Target, a bacterial HEPN domain-containing protein: MSEELEIAKLWFQKAKNDLLNADNNLNAEKVPYDTVCFHCQQAAEKLLKAYLVGNKKPYPISHDLFLILEKILSLNNTAEKLRDALAILMPYAVEIRYPDDFFTPTEQDAKEARKAVNEILKWLENSMPEIFRAL

Starting design, an antibody Fv: VH: QVQLQESGPGLVKPSQTLSLTCSFSGFSASDIFFGVGWIRQPSGKGLEWLAHIDAGNPDDYNPSLKSRLTISKDTSKNQVSLKITSVTAADTAVYFCAHELVTDSAFDYWGQGTLVTVSS VL: DIQMTQSTSSLSASVGDRVTITCRASQSISNYLNWYQQKPGKAVKLLIYSASRLESGVPSRFSGSGSGTDYTLTISSLQQEDFATYFCQQYQNNPLTFGQGTKLEIK

Predicted complex (target, then binder):
């Protein structure tokens, strides 16, 4: 297994941990929907970075999902289908976690965010299936 | 090894609610990539996707049947359930549950199917 | 909804033949296509996912190809155990939809 694929799988594992956090919170008696949405955005960021690392490309030092997407598009234009899913997740970056946040996500917002991550996972499995194999 | 088994009533009268259960092993309803779908096949006919449930839980339904379908899971029992209300003869079919790869991508393991007949 | 069409409902073939089964989508599905095998009394078996990727444990005589709207399943040298019904299925959009099936019969 290449060094790049090993590092990509570590990013993938970190993304899985974000999904575990999101899913555990969704199953809670009182659901912190803002936290769910945050972890969905973090998972998406890490999944996209895993793709770039696995293809021996640098990733931007950024939480801007569209900037990361543009780097991926230079390698694989099928990633264009992810644009709508990433647009759903863009509002949930680091700044939504602070008290001066301008909105509070609803249950429906959290479900939509989690579904957006599934679209990224579907694309990633189709485009880089080896990352889903155990280390 | 992944295994799934459907259980159902065999015979249901028209207008009643059909209740199906999928019991599985080799994966857990608490797995981060958990996914199970329901598919049916009328005798001599093609396959029709009914519904899906995963760990992140958007429950998705075939839009043509959505008003009559309810999918749910019981994580402690490793079971997924499907209910179909107001059944008619058109709901007579073999019903399958199947494990999904990661997301809605592919059904890699299927149960053997359970026949449900809707008849007076 | 994306309709999947398998224009041939039944094929007759002999052991050793090369067989192709076709599947057409009503719109482009970007290789989000699976192939399944169904035999009476047996669980349905996934053969091919992502249009061309062979599922683990499936014999290498099975292969998938195609793009856009047109996809094929090929069995390079038919074996006795390959007589079955074959379905394609798209997963580009919900609802997930299947082709009508192609029954492969012994000649």
């Amino acid at each position: 297994m290449s060094e790049e694929l090993e590092i990509a799988k570590l990013w993938f594992q970190k993304a899985k941990n974000d999904l575990l956090n999101a899913d555990n919170n969704l199953n809670a008696e009182k659901v912190p929907y803002d936290t769910v949405c945050f972890h969905c955005q973090q998972a998406a960021e890490k999944l996209l970075k895993a793709y770039l690392v696995g293809n021996k490309k640098p990733y931007p030092i950024s939480h801007d999902l569209f900037l990361i997407l543009e780097k991926i598009l230079s390698l694989n234009n099928t990633a264009e289908k992810l644009r709508d899913a990433l647009a759903i997740l863009m509002p949930y970056a680091v700044e939504i976690r602070y008290p001066d946040d301008f909105f509070t996500p609803t249950e429906q917002d959290a479900k939509e965010a989690r579904k957006a991550v599934n679209e990224i996972l579907k694309w990633l499995e189709n485009s880089m299936p080896e990352i889903f194999r155990a280390l | 090894q992944v295994q799934l088994q459907e259980s159902g009533p065999g015979l249901v009268k028209p207008s009643q609610t059909l209740s199906l259960t999928c019991s599985f092993s080799g994966f857990s309803a608490s797995d981060i990539f958990f996914g199970v779908g329901w598919i049916r096949q009328p005798s001599g006919k093609g396959l029709e996707w009914l519904a899906h449930i995963d760990a992140g839980n958007p429950d998705d339904y075939n839009p043509s049947l959505k008003s009559r379908l309810t999918i749910s899971k019981d994580t402690s029992k490793n079971q997924v359930s499907l209910k179909i209300t107001s059944v008619t003869a058109a709901d007579t079919a073999v019903y399958f549950c199947a494990h999904e790869l990661v997301t809605d991508s592919a059904f890699d393991y299927w149960g053997q199917g359970t026949l449900v007949t809707v008849s007076s | 909804d994306i309709q999947m069409t398998q224009s041939t409902s039944s094929l007759s073939a002999s052991v050793g033949d090369r067989v192709t089964i076709t599947c057409r989508a009503s719109q482009s599905i970007s290789n989000y296509l699976n192939w399944y095998q169904q035999k009476p009394g047996k669980a349905v078996k996934l053969l091919i996912y992502s249009a061309s990727r062979l599922e683990s444990g499936v014999p290498s005589r099975f292969s998938g190809s195609g793009s856009g709207t047109d996809y094929t399943l090929t069995i390079s040298s038919l074996q006795q155990e390959d007589f079955a019904t074959y379905f394609c299925q798209q997963y580009q959009n919900n609802p997930l939809t299947f082709g009508q099936g192609t029954k492969l019969e012994i000649k």

The site is a largely helical surface that mixes hydrophobic residues with lysines and other polar side chains. Binder residues are marked VH or VL, and numbering runs sequentially along each chain. At the start, VH I32 and VH F33 together cover target F12, K16, L20, L121 and F132, while VH V102 rests against target L121, E125 and F132. VH D60 forms a salt bridge with target K115, and the VL loops meet target K81, K122, N126 and P129.

All structures and outcomes here are computed, and none is measured. Each variant is built on, and compared with, the best design so far, called the template.

## Variant 1: VL Q92Y

The VL Q92Y variant is predicted to associate with the target far more readily than the starting template. The glutamine in CDR-L3 only grazes target K81 and K122. Tyrosine lies against K81 and adds a backbone hydrogen bond with it, probably because a flat ring suits the hydrocarbon stem of a lysine. Nearby, VL Y91 gains a hydrogen bond to target N126, while VL Y32 loses one to target K81. The change is carried forward.

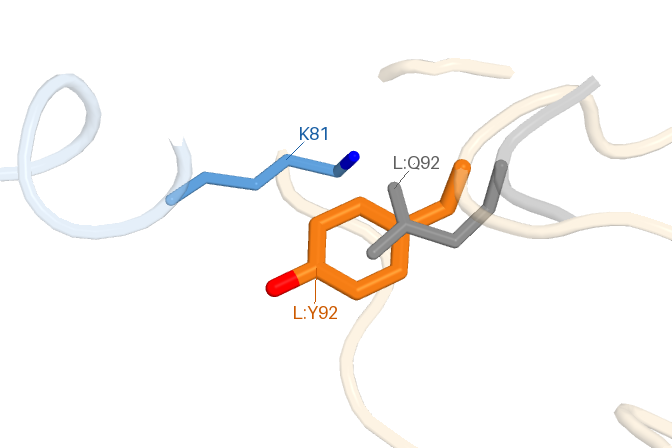
VL Q92Y beside target K81, with the old side chain in gray, the new one in orange and the target in blue. In every panel, a dashed line is a polar contact in that particular model; the text follows the consensus of the predictions, so the two can differ.

## Variant 2: VH V102E

For VH V102E, predicted binding deteriorates sharply. The valine in CDR-H3 sits against target L121, E125 and F132, whereas the glutamate variant cannot be placed reliably. A carboxylate is probably unwelcome beside two hydrophobic side chains and another acid. Valine stays.

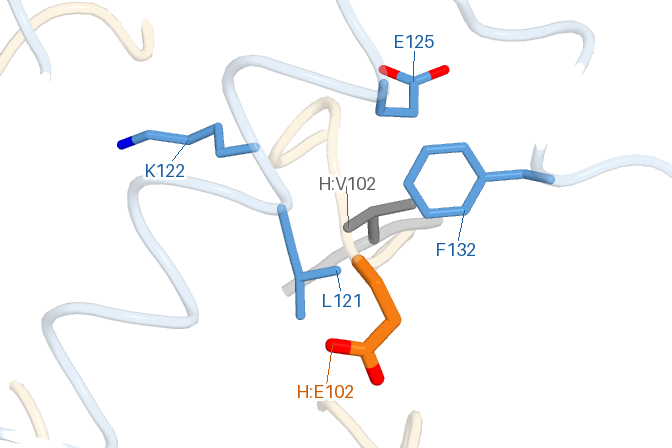
VH V102E laid onto the template's pose, with target L121, K122, E125 and F132.

## Variant 3: VL Y92W

The VL Y92W variant is expected to bind less tightly than the template. The pose shifts, and tryptophan meets target L67, E70 and K71 in place of K81, making a backbone hydrogen bond with K71. VH V102 loses contact with target L121 and E125, and VH T103 with target N118. The larger ring seems to find room only at the expense of CDR-H3, and tyrosine is retained.

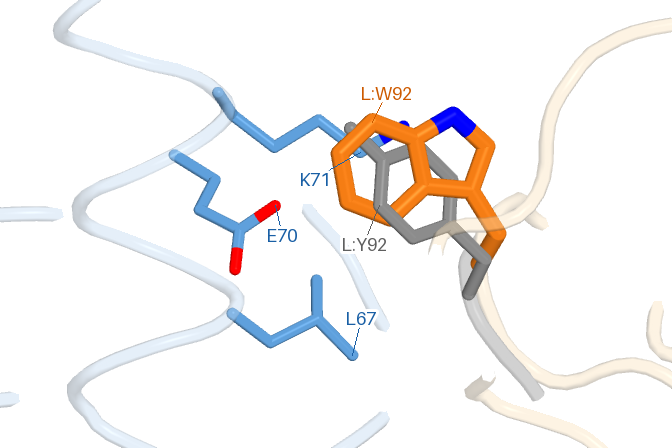
VL Y92W with target L67, E70 and K71, the old binder laid onto the new pose.

## Variant 4: VL Y91D

With VL Y91D, the binder ranks far below the template in predicted binding. Aspartate keeps this CDR-L3 position's backbone hydrogen bond with target K122, but gives up the tyrosine's packing against that lysine and its hydrogen bond to target N126. A new contact between VL S50 and target N126 does not compensate. The tyrosine side chain thus appears to matter, and it stays.

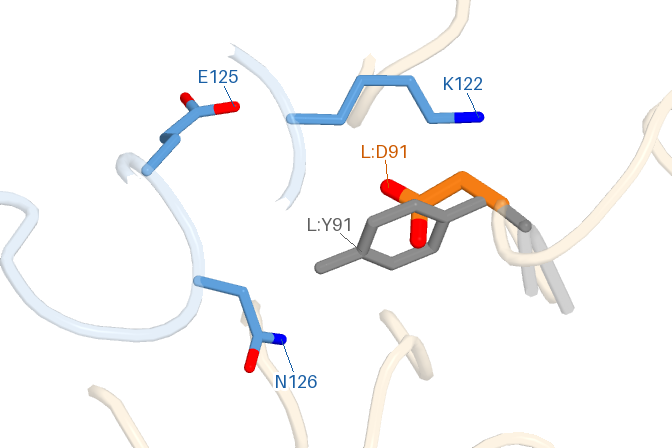
VL Y91D with target K122, E125 and N126.

## Variant 5: VH G56M

The VH G56M variant is modelled as associating far less readily than the template. The glycine in CDR-H2 lies just within reach of target D23, L26 and R114, and with methionine no dependable pose emerges. There may be too little room for a long side chain, or the loop may need glycine's backbone freedom. The change is dropped.

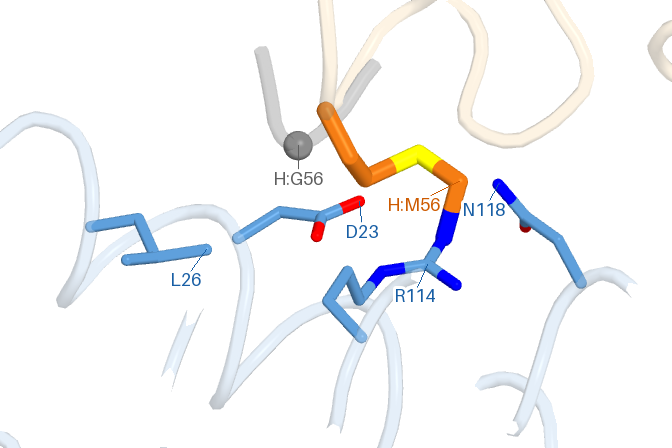
VH G56M with target D23, L26, R114 and N118.

## Variant 6: VL Y32E

For VL Y32E, computed binding falls steeply. The CDR-L1 tyrosine spans target K81, K122 and N126, while the glutamate variant has no trustworthy placement. An acid might look attractive between two lysines, but the result suggests that the ring's broad surface is worth more than a complementary charge. The template is unchanged.

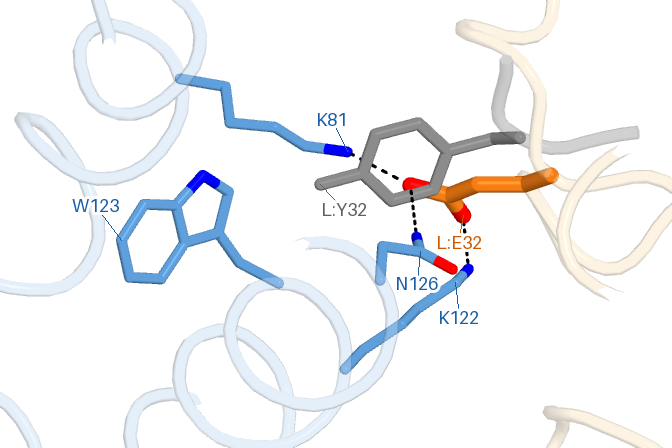
VL Y32E with target K81, K122, W123 and N126.

## Variant 7: VH P58I

The VH P58I variant is predicted to bind more tightly than the template. Proline in CDR-H2 only brushes target R114 and N118, whereas isoleucine settles against target K111, R114 and K115. Its branched hydrocarbon plausibly fits among the long stems of these basic residues. Neighbouring VH N57 also gains a hydrogen bond to target N27, perhaps because the loop can adjust without proline. This variant becomes the template.

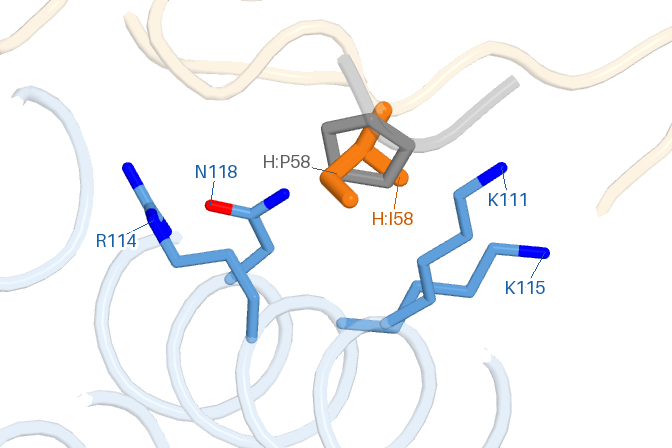
VH P58I with target K111, R114, K115 and N118.

## Variant 8: VH I58W

With VH I58W, the design is expected to rank far below the template as a binder. Tryptophan keeps the contact with target K111 but loses those with R114 and K115, and VH F33 comes away from target F132. Shape therefore seems to count for more than hydrophobic bulk, since a wide, rigid ring may not fit where isoleucine does. Isoleucine stays.

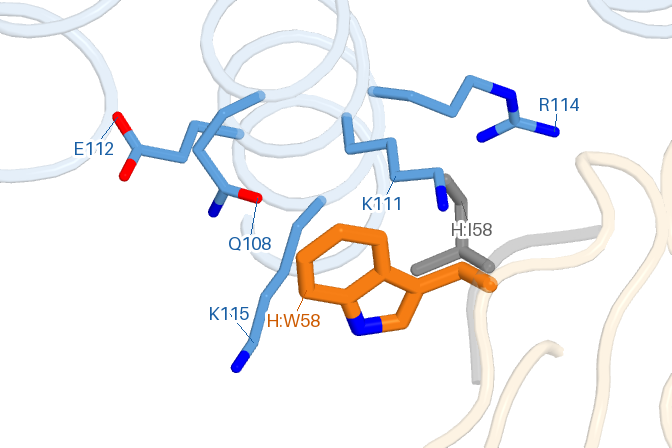
VH I58W with target Q108, K111, E112, R114 and K115.

## Variant 9: VH D104T

The VH D104T variant is predicted to associate more readily than the template. The CDR-H3 aspartate makes only marginal contact with target K122, while threonine rests against target E125. Removing a negative charge near that glutamate may ease the approach.

Other contacts rearrange too, so the gain may not be purely local. VH I58 reaches target L26, and VH D59 gains a salt bridge with target K111 and a backbone hydrogen bond with K115. In exchange, VH F33 leaves target F12, VH V102 leaves target L121, and VH D54 loses its hydrogen bond to target N118. The change is carried forward.

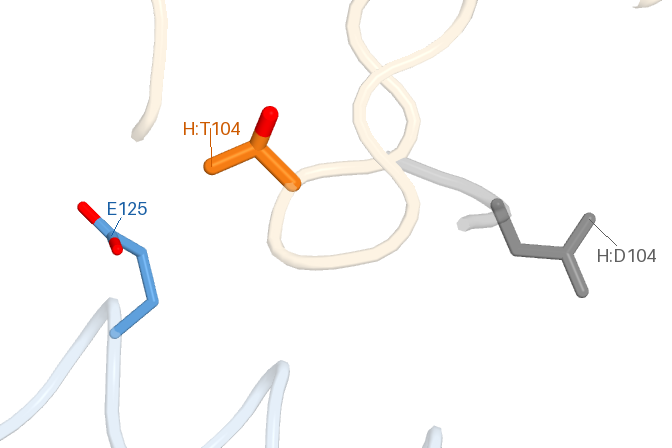
VH D104T with target E125, the old binder laid onto the new pose.

## Variant 10: VH G56Y

For VH G56Y, modelled binding deteriorates. Glycine now skims target D23, L26 and N27, and tyrosine makes firmer contact with D23. However, VH A55 loses its backbone hydrogen bond with target N27, VH I32 leaves target L20, and VH F33 leaves target F132. The added bulk appears to disturb the seating of both CDR-H2 and CDR-H1. Glycine is retained.

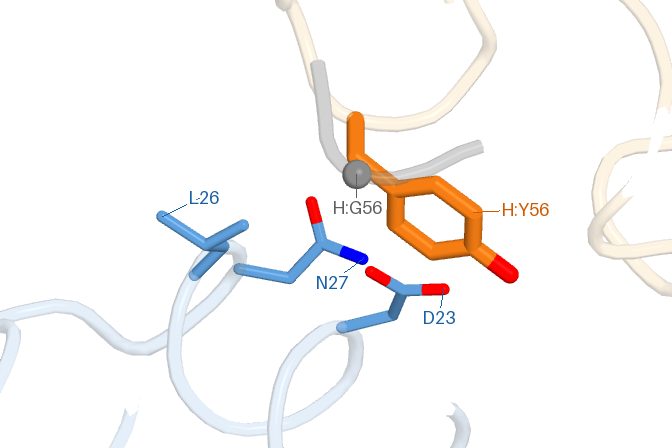
VH G56Y with target D23, L26 and N27.

## Variant 11: VL S30G

The VL S30G variant is expected to bind about as well as the template. This CDR-L1 position makes a backbone hydrogen bond with target N126, which glycine preserves, so the serine side chain looks dispensable. Hydrogen bonds from VH D59 to target K115 and from VH S105 to target K122 disappear without evident cost. The template keeps serine.

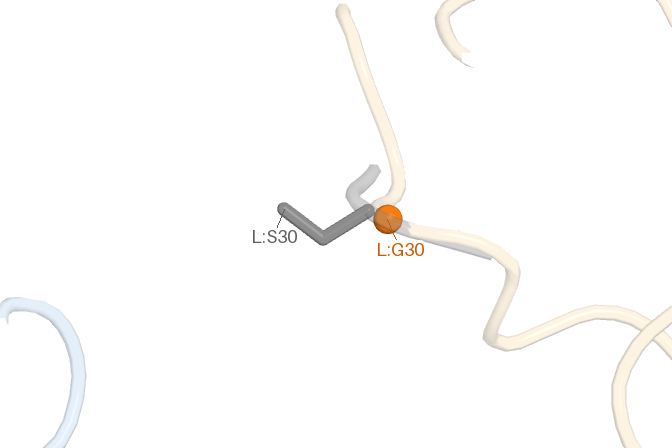
VL S30G, with no target residue close enough to be drawn.

## Variant 12: VH G56L

With VH G56L, the binder ranks below the template in predicted binding. Leucine presses against target D23 and R114, where glycine makes at most light contact. Again the backbone hydrogen bond between VH A55 and target N27 is lost, and VH I32 leaves target K16 and L20. VL R53 also comes close to the like-charged target R133. As with tyrosine, local packing seems to cost more than it returns, and glycine stays.

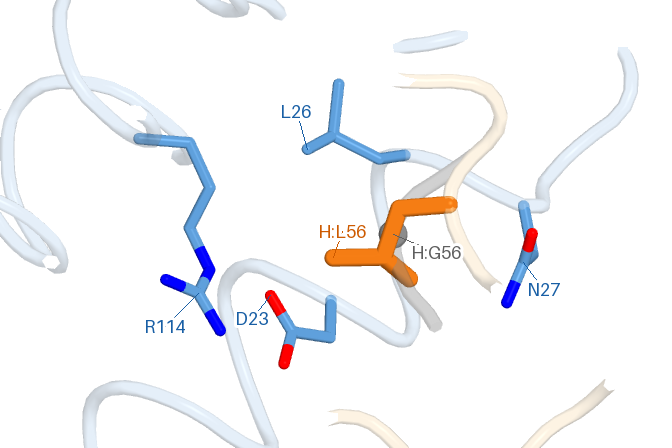
VH G56L with target D23, L26, N27 and R114.

## Variant 13: VL S50Y

The VL S50Y variant is computed to associate less readily than the template. Serine in CDR-L2 scarcely reaches target N126, and tyrosine lies against it. But VL Y32 loses its own contact with that asparagine, suggesting that the two rings compete for space. The salt bridge from VL R53 to target E125 and the backbone hydrogen bond between VH D59 and target K115 also go. The change is not kept.

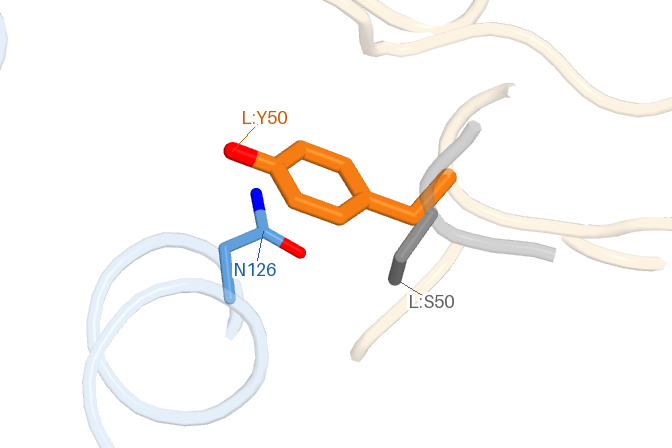
VL S50Y with target N126.

## Variant 14: VL N93Q

For VL N93Q, predicted binding is essentially unchanged. The CDR-L3 asparagine sits at the fringe of target K81, and glutamine finds no lasting contact, as fits a peripheral position. VL R53 loses its salt bridge with target E125 and VL Y92 its backbone hydrogen bond with target K81; the contacts do not explain why this costs so little. Asparagine stays.

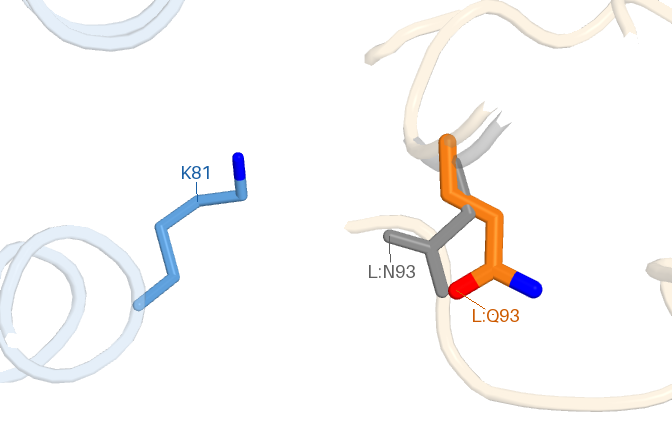
VL N93Q with target K81.

## Variant 15: VL Y92F

The VL Y92F variant is predicted to bind about as tightly as the template. Phenylalanine still lies against target K81, although the backbone hydrogen bond is absent. Taken with glutamine and tryptophan at this position, this points to a six-membered aromatic ring as the useful feature, with the hydroxyl optional. The template keeps tyrosine.

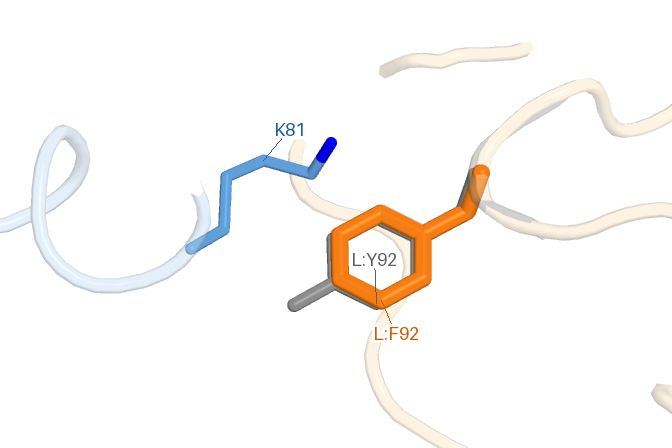
VL Y92F with target K81.

## Variant 16: VH S105W

With VH S105W, the design is expected to rank below the template as a binder. The CDR-H3 serine hydrogen-bonds to target K122, whereas tryptophan holds no stable contact. VH F33 trades target F132 for F12, VH I58 leaves target L26, and VH D59 loses its backbone hydrogen bond with target K115. Backbone hydrogen bonds gained between target K122 and both VL Y91 and VL Y92 do not offset this. The large ring probably unsettles the fit, and serine stays.

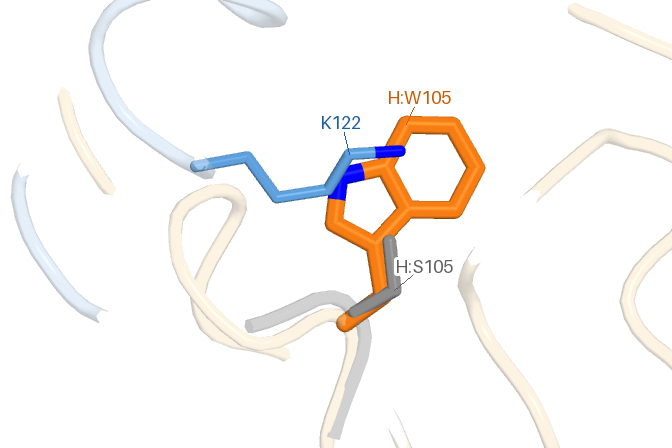
VH S105W with target K122.

## The resulting design

The best design overall is VL Q92Y + VH P58I + VH D104T, which is predicted to bind far better than the start and has a confidently modelled interface.

Its sequence: VH: QVQLQESGPGLVKPSQTLSLTCSFSGFSASDIFFGVGWIRQPSGKGLEWLAHIDAGNIDDYNPSLKSRLTISKDTSKNQVSLKITSVTAADTAVYFCAHELVTTSAFDYWGQGTLVTVSS VL: DIQMTQSTSSLSASVGDRVTITCRASQSISNYLNWYQQKPGKAVKLLIYSASRLESGVPSRFSGSGSGTDYTLTISSLQQEDFATYFCQQYYNNPLTFGQGTKLEIK

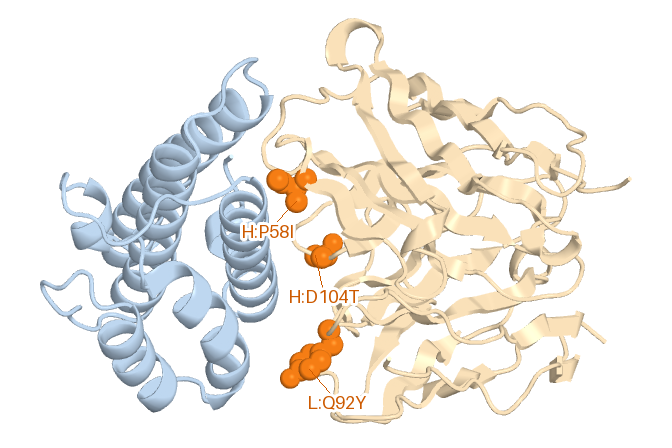
The whole final complex, with the target in pale blue, the binder in pale orange and the side chains that differ from the start as orange spheres.

## What this target wants

The predictions favor side chains of the right size laid against the target's long charged residues. That means tyrosine or phenylalanine at VL 92 against target K81, isoleucine at VH 58 among target L26, K111, R114 and K115, and threonine over aspartate at VH 104 beside target E125. They also favor keeping the rings of VL Y32 and VL Y91 and the hydrophobic VH V102. Each of these is compared only with an acid, however, and the last two are not among the final model's main contacts.

Around these positions, VH I32 and VH F33 cover the largely hydrophobic patch of target K16, L19, L20, L121 and F132, and VH T103 meets target E125 and F132. Salt bridges join VH D59 to target K111, VH D60 to target K115 and VL R53 to target E125. These roles rest on the modelled structure alone, since no variant changes those residues.

The predictions favor staying small at VH G56, VH S105 and VL S50, where every larger replacement tried costs contacts elsewhere. They disfavor tryptophan at VH 58 and VL 92, and acids at VH 102, VL 32 and VL 91, even with target lysines nearby. VL 30 tolerates glycine and VL 93 glutamine, with no predicted gain.